Biochemist: The target is an ArsC/Spx/MgsR family protein from Lactococcus petauri.

Target sequence: MIKVYIRIGCTSCYNTIDWFEKYKIKIKIIDINDITKRDLITALSYTTNGTRDLVKQRNRVTNKSRNKLKLLNEMNFNEGLCYLKSNTDILRSPIVLDKEKIVVGYNRDELRMFLSPEYKKCIIH

Starting nanobody: QVQLVETGGGLVQPGGSLRLSCTASGFTSNLVLLTWYRQAPGKQRELVAVIMNSNGRTNYTDSVRGRFTISRDNTKNMVYLQMNSLKPEDTAVYYCNVLGDSSWGQGTQVTVSS

Computed backbone of the complex, before any changes:
């Protein structure tokens, strides 16, 4: 099951949903503010740079979010996990997650990882 | 496939109100992001309002914020757009859809004219 964690009002999230619809790939759409600790752990396990890969960049956020990002950098894994669950506003969106892989943000090249052999056999009418 | 039918359009005077309805039929598990779009003559279709079905969170385009309210009735499988303080620039054909669905209904005409 491909989960797409989205933020309402997010154009990149809408573009990602449209991409999956274009290729007729079934997804489950979830509000990013409802992301579970289990899915955060799973997402982190697929990242190269841990929480840095899941959160907004300091130079592209409000002062409130910038302070949250500073605090996150000082936390250990368990503290950071709990902090992210309580401060989902600093997460990037969308977060696309399945059993094997993650895509963060709208990235058409990376989304191609979800093209299955089964889809490649289907004709889009 | 979800089938969506829009109703409730009409002719109103500036400052008036209308309530649009959207009836969804078919498989409902993909009704996660319910939307209203509009298309004015000579313009491209634009997103007006969106509601997340699971938690009721909403967002609106700036030109309608505070005047329009998207809502749902989970007992009737219906989505509504309450339009208050209508202006001539709100004149358009209004469409409901599920975000990411390429199928469009006929829409419902809203005309705001003195």
């Amino acid at each position: 099951m491909i989960k797409v964690y989205i933020r309402i009002g997010c154009t990149s999230c809408y573009n990602t949903i449209d991409w999956f619809e274009k290729y007729k790939i079934k997804i489950k759409i979830i509000d990013i503010n409802d992301i579970t600790k289990r899915d955060l752990i799973t997402a982190l396990s697929y990242t190269t740079n841990g929480t840095r890969d899941l959160v907004k960049q300091r130079n592209r956020v409000t002062n409130k979010s910038r302070n949250k990002l500073k605090l996150l950098n000082e936390m250990n894994f368990n503290e950071g996990l709990c902090y992210l669950k309580s401060n989902t506003d600093i997460l990037r969106s969308p977060i696309v997650l399945d059993k094997e892989k993650i895509v963060v943000g709208y990235n058409r090249d990376e989304l191609r990882m979800f093209l299955s052999p089964e889809y490649k056999k289907c004709i889009i009418h | 496939q979800v089938q969506l039918v829009e109703t409730g359009g009409g002719l109103v005077q500036p400052g008036g109100s209308l309530r649009l309805s959207c009836t969804a039929s078919g498989f409902t598990s993909n009704l996660v992001l319910l939307t209203w779009y509009r298309q004015a003559p000579g313009k491209q279709r634009e997103l007006v309002a969106v509601i997340m079905n699971s938690n009721g969170r909403t967002n609106y385009t700036d030109s309608v914020r505070g005047r329009f309210t998207i809502s749902r009735d989970n007992t009737k499988n219906m989505v509504y757009l309450q339009m208050n303080s209508l202006k001539p620039e709100d004149t358009a054909v209004y469409y409901c859809n599920v975000l990411g669905d390429s199928s469009w209904g006929q829409g419902t005409q809203v005309t705001v004219s003195s």

Structural biologist: However plausible they seem, all the structures and binding effects here are computed, not measured.

Biochemist: With each chain numbered sequentially, the first trial is G100E in the binder's CDR3. The glycine only grazes target I17, D18 and E21. What happens?

Structural biologist: Predicted affinity falls, and no reliable pose emerges. Glutamate adds bulk and negative charge beside an acidic stretch of target helix, and either could be responsible.

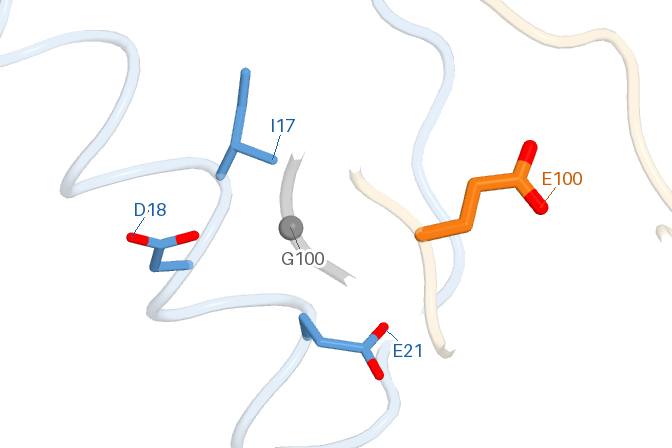
G100E overlaid on the earlier pose near target I17, D18 and E21, with the old side chain gray, the new one orange and target residues blue. Dashes in these pictures mark polar contacts in a single prediction; the text counts only contacts that most of the models share.

Biochemist: What about S102D, where the CDR3 serine brushes target E21?

Structural biologist: Predicted affinity is essentially unchanged, so the start remains the running best. The aspartate sits near the like charge of E21, apparently tolerated at this edge of the interface.

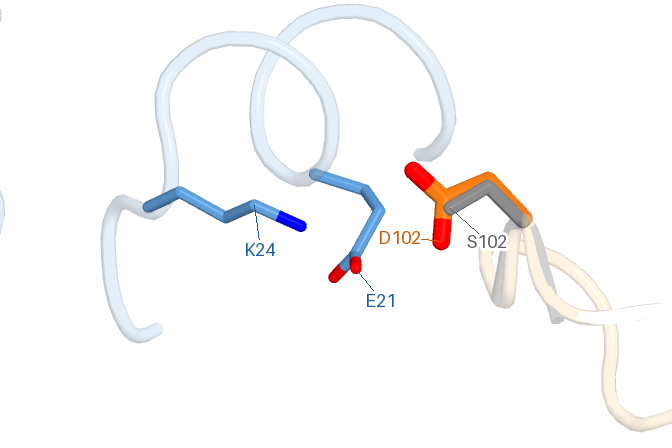
S102D beside target E21 and K24.

Biochemist: Next come V32G, R57K and G100S. In CDR1, V32 rests on target I29, while R57 in CDR2 forms a salt bridge with target D31 and touches N33. G100 skims the helix.

Structural biologist: The variant is predicted to bind worse, and its placement is uncertain. Losing valine's hydrophobic contact or crowding position 100 could explain it, but the effects cannot be separated.

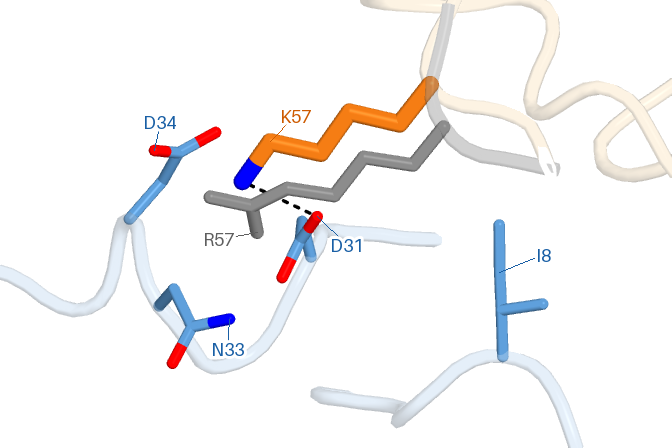
R57K among target I8, D31, N33 and D34.

Biochemist: And V32T with G100K, again changing the valine on target I29 and the glycine by the helix?

Structural biologist: That is a poorer predicted binder, with no dependable pose. Lysine might seem suited to target D18 and E21, but its bulk, or threonine's hydroxyl against I29, may outweigh any attraction.

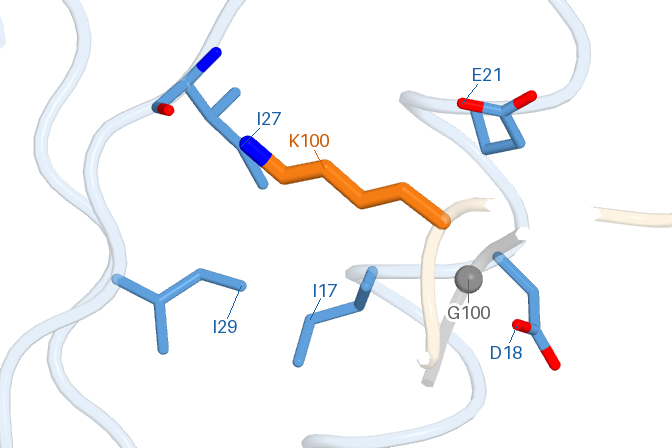
G100K overlaid on the earlier pose near target I17, D18 and E21.

Biochemist: How do V32F and V50F fare? These valines lie against target I29 and I8, respectively.

Structural biologist: Predicted affinity falls sharply, and the binding geometry is unresolved. Both sites stay hydrophobic, so I suspect at least one aromatic ring is too large for its space.

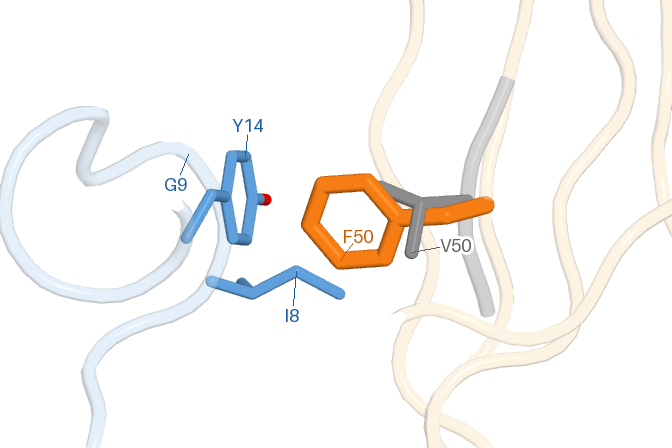
V50F overlaid on the earlier pose near target I8, G9 and Y14.

Biochemist: Take T28D, M52F and R57N. T28 in CDR1 has no stable contact, M52 in CDR2 touches target I6, I8 and D31, and R57 pairs with that aspartate.

Structural biologist: This is a far poorer predicted binder that cannot be placed reliably. Asparagine lacks the charge for a salt bridge, and a rigid phenylalanine may not fit where flexible methionine does.

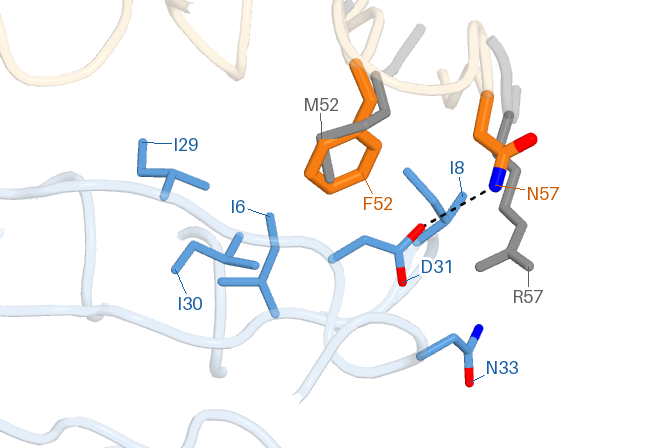
M52F and R57N near target I6, I8, D31 and N33.

Biochemist: What of V32T with L33M? These CDR1 neighbours contact target I29 and I6, respectively.

Structural biologist: The pair underperforms badly in silico, leaving no trustworthy contacts to inspect. Added polarity at 32 or a changed shape at 33 may disturb packing on these hydrophobic strand residues.

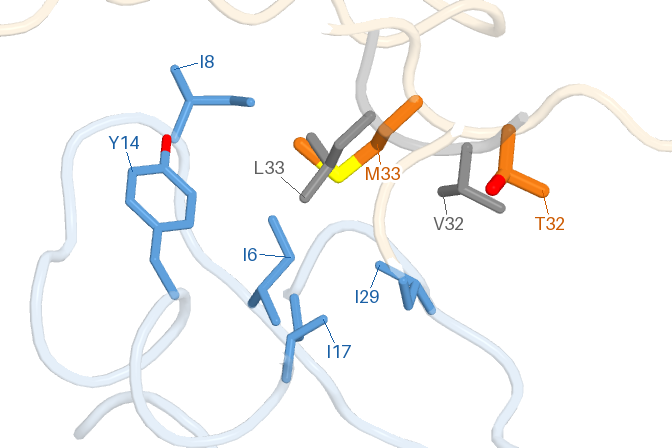
L33M and V32T near target I6, Y14 and I29.

Biochemist: In CDR3, L99I comes with G100L. The original leucine leans on target Y14, and the glycine lightly meets the same helix.

Structural biologist: Predicted binding is much worse, without a settled pose. Replacing G100 is a recurring suspect, since glycine fits spaces and backbone angles that other residues cannot. L99I is not isolated here.

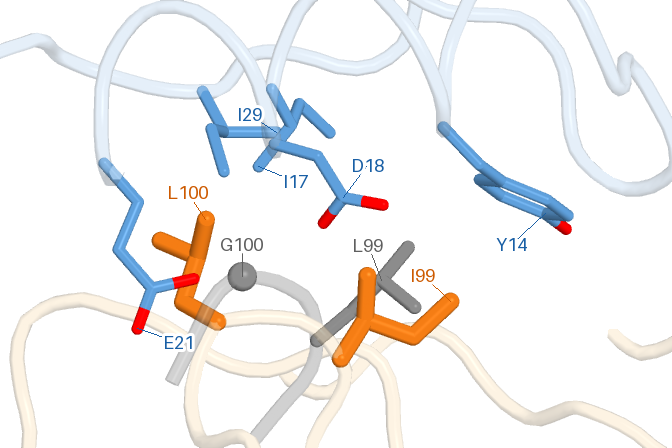
G100L and L99I beside target Y14, I17, D18 and E21.

Biochemist: What about M52I and T58I in CDR2? The methionine spans target I6, I8 and D31, while the threonine hardly reaches I8.

Structural biologist: Predicted affinity falls steeply, and no convincing complex forms. Isoleucine branches close to the backbone and may fit poorly at 52, though the replacement at 58 could also be responsible.

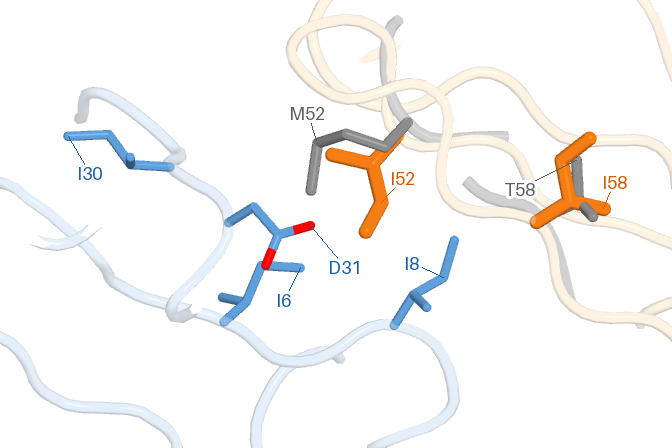
M52I and T58I overlaid on the earlier pose near target I6, I8 and D31.

Biochemist: And R57H alone, replacing the arginine that bridges to target D31 and touches N33?

Structural biologist: It underperforms in silico, so the start is still the running best. The pose is uncertain, but histidine is shorter and mostly neutral, which probably costs the salt bridge.

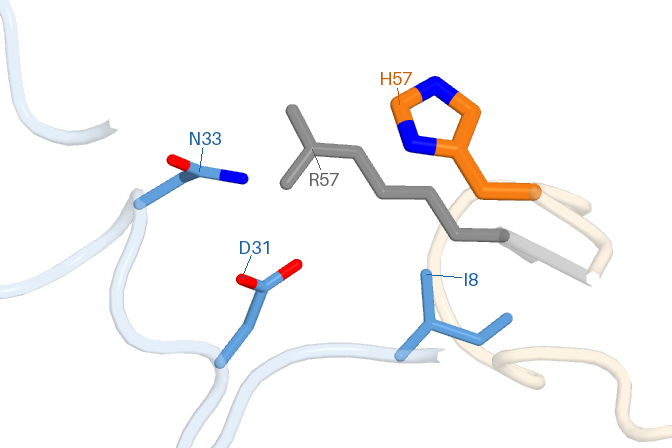
R57H near target I8, D31 and N33.

Biochemist: The next trial combines L99V and D101Y in CDR3. L99 contacts target Y14, and D101 just reaches target E21.

Structural biologist: This is a better predicted binder and becomes the running best. V99 meets both Y14 and I17 on the target, while Y101 has no lasting contact. Binder L33 gains target Y14, M52 gains target I30, and the G100 backbone hydrogen-bonds to target D18. A shorter side chain at 99, less negative charge at 101, or both may let the loop settle against the acidic helix.

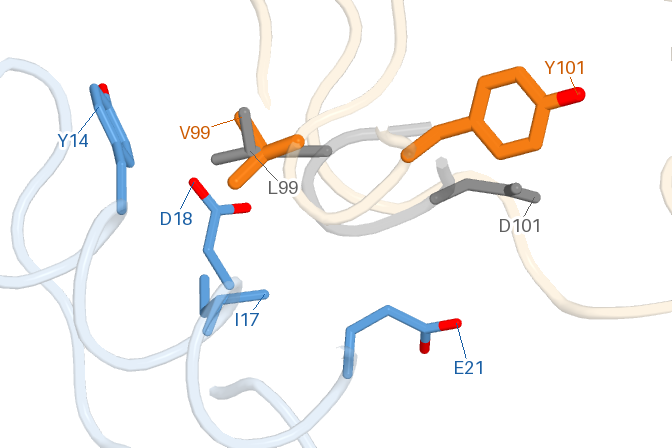
L99V and D101Y beside target Y14, I17, D18 and E21.

Biochemist: From that design, what does L31N do? This CDR1 leucine has no consistent target contact.

Structural biologist: Predicted affinity holds about level, so the replacement is not kept. N31 lies against target I29 and hydrogen-bonds to its backbone, but binder V32 loses its contact there. The gain and loss may cancel.

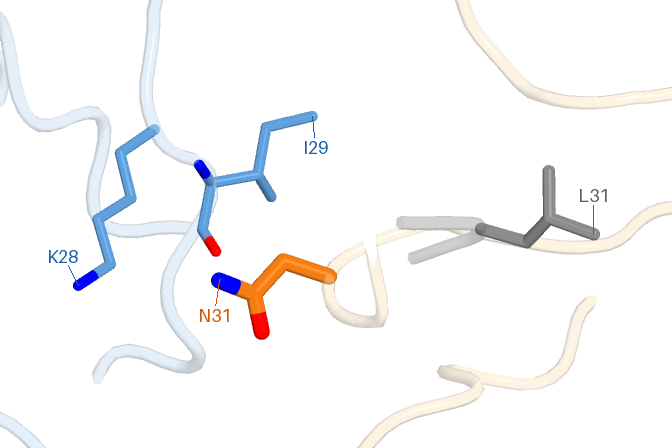
L31N near target K28 and I29, with the old binder overlaid on the new pose.

Biochemist: What about G100K by itself, now that the glycine backbone bonds to target D18?

Structural biologist: It is predicted to bind far worse, with no reliable placement. With the replacement isolated, the likely lesson is that glycine's size or flexibility matters more here than complementary charge.

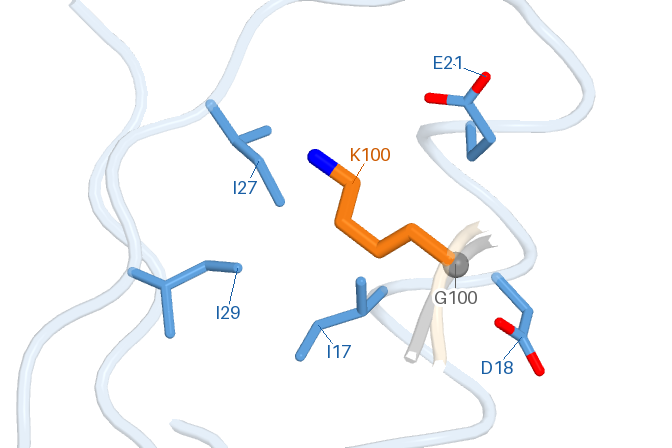
G100K overlaid on the earlier pose by target I17, D18 and E21.

Biochemist: Consider V50I, M52F and G100S. V50 touches target I8, M52 touches target I6, I30 and D31, and G100 makes that backbone bond.

Structural biologist: Predicted affinity falls a long way, and the pose is undetermined. All three replacements add bulk, so crowding is plausible, but none can be singled out.

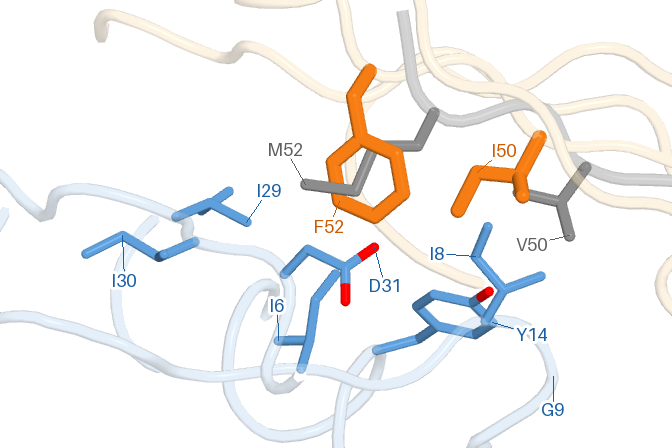
M52F and V50I near target I6, I8, I30 and D31.

Biochemist: How about L33I, N55F and R57K? L33 sits on target I6 and Y14. In CDR2, N55 hydrogen-bonds to target D31, which R57 also touches and pairs with.

Structural biologist: They give a much poorer predicted binder with no clear docking geometry. Phenylalanine cannot supply asparagine's side-chain hydrogen bond, and altered branching at 33 may also hurt.

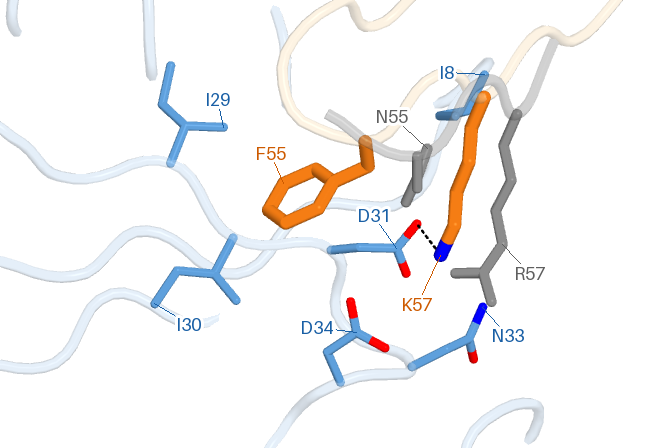
R57K and N55F near target I30, D31 and N33.

Biochemist: Then L31N, R57K and V99I? L31 lacks a steady partner, R57 engages target D31, and V99 rests on target Y14 and I17.

Structural biologist: Predicted affinity rises, and all three enter the running best. N31 again touches target I29 and bonds to its backbone, while binder V32 loses that contact. K57 keeps the salt bridge and reaches target I8, and I99 retains both helix contacts. Since L31N alone changes little, lysine's fit or isoleucine's extra hydrophobic surface may contribute. Both residues also occur in losing combinations, so a group's result need not apply to each member.

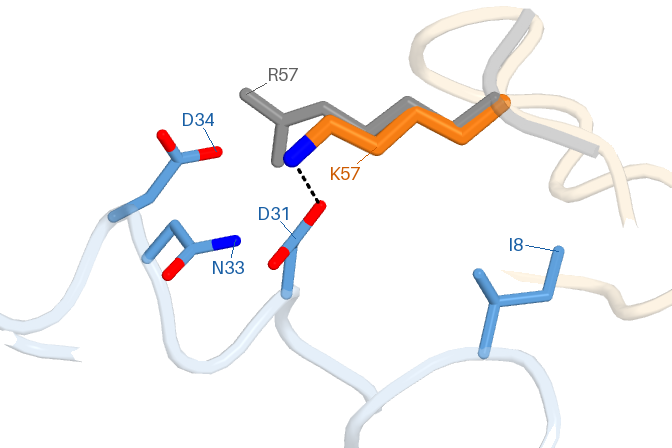
R57K beside target I8, D31, N33 and D34.

Biochemist: What happens with V50I and I51K in CDR2? V50 presses on target I8, which I51 only skims.

Structural biologist: The pair underperforms heavily in silico and yields no credible pose. Position 50 may lack room for another carbon, or lysine may disrupt position 51, which usually faces a nanobody's core.

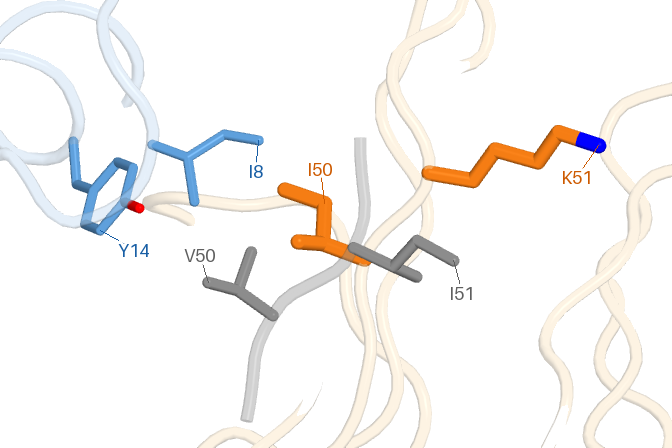
V50I and I51K overlaid on the earlier pose near target I8 and Y14.

Biochemist: And M52L alone? The methionine now contacts target I6 and D31.

Structural biologist: It outperforms the running best in silico and takes its place. L52 keeps only the D31 contact, and binder N31 stops packing against target I29 but retains the hydrogen bond. The contacts do not explain the gain, though leucine's lower flexibility might help.

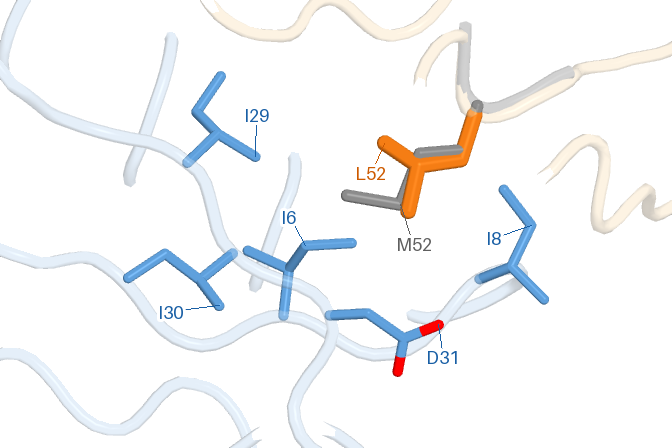
M52L among target I6, I8, I29, I30 and D31.

Biochemist: What about L33I with N59Q? L33 contacts target I6 and Y14, and N59 in CDR2 lies on the target loop at I8 and G9.

Structural biologist: The variant is predicted to bind far worse, and neither replacement is kept. Both new residues retain the same partners, so the contacts leave the loss unexplained. Branching or length may matter to the fit.

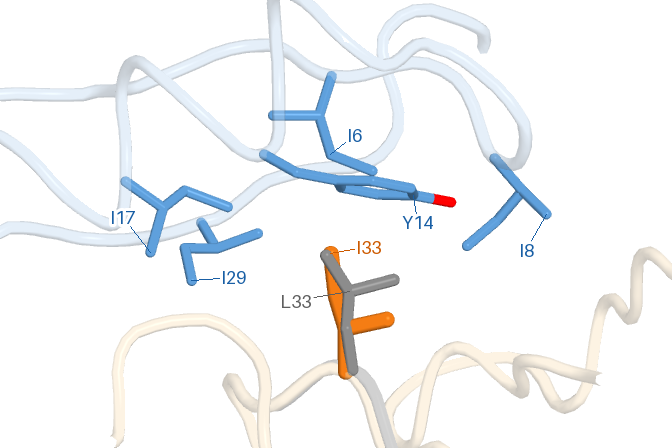
L33I near target I6, I8 and Y14.

Biochemist: Which design comes out best overall?

Structural biologist: The one carrying L31N, M52L, R57K, L99I and D101Y relative to the start. It is a far better predicted binder, with a confidently modelled interface.

Final sequence: QVQLVETGGGLVQPGGSLRLSCTASGFTSNNVLLTWYRQAPGKQRELVAVILNSNGKTNYTDSVRGRFTISRDNTKNMVYLQMNSLKPEDTAVYYCNVIGYSSWGQGTQVTVSS

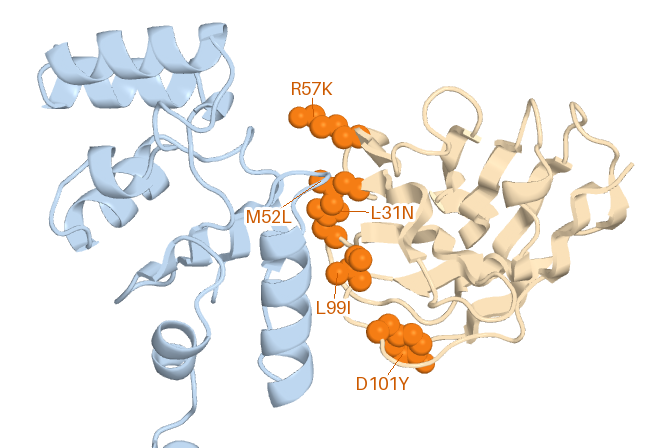
The whole final complex, with the target pale blue, the binder pale orange and side chains that differ from the start as orange spheres.

Biochemist: So what does this target want from a binder?

Structural biologist: The predictions favor moderately sized aliphatic side chains on its hydrophobic surface: binder L33 on target I6 and Y14, framework L47 on Y14, V50 on I8, and I99 on Y14 and I17. They also favor glycine at 100, with its backbone bonded to target D18.

Around target D31, they favor leucine at 52 for packing, asparagine at 55 for a hydrogen bond, and lysine or arginine at 57 for a salt bridge. Binder N59 covers target I8 and G9, while N31 bonds to the target I29 backbone, though it brings no predicted gain alone.

The clearest things to avoid are lysine at 100 and histidine at 57, each unfavorable by itself. Other replacements of G100, larger residues at 50, phenylalanine or isoleucine at 52, and changes at 32, 33, 55 or 59 also accompany lower predicted affinity, but that evidence comes only from combinations.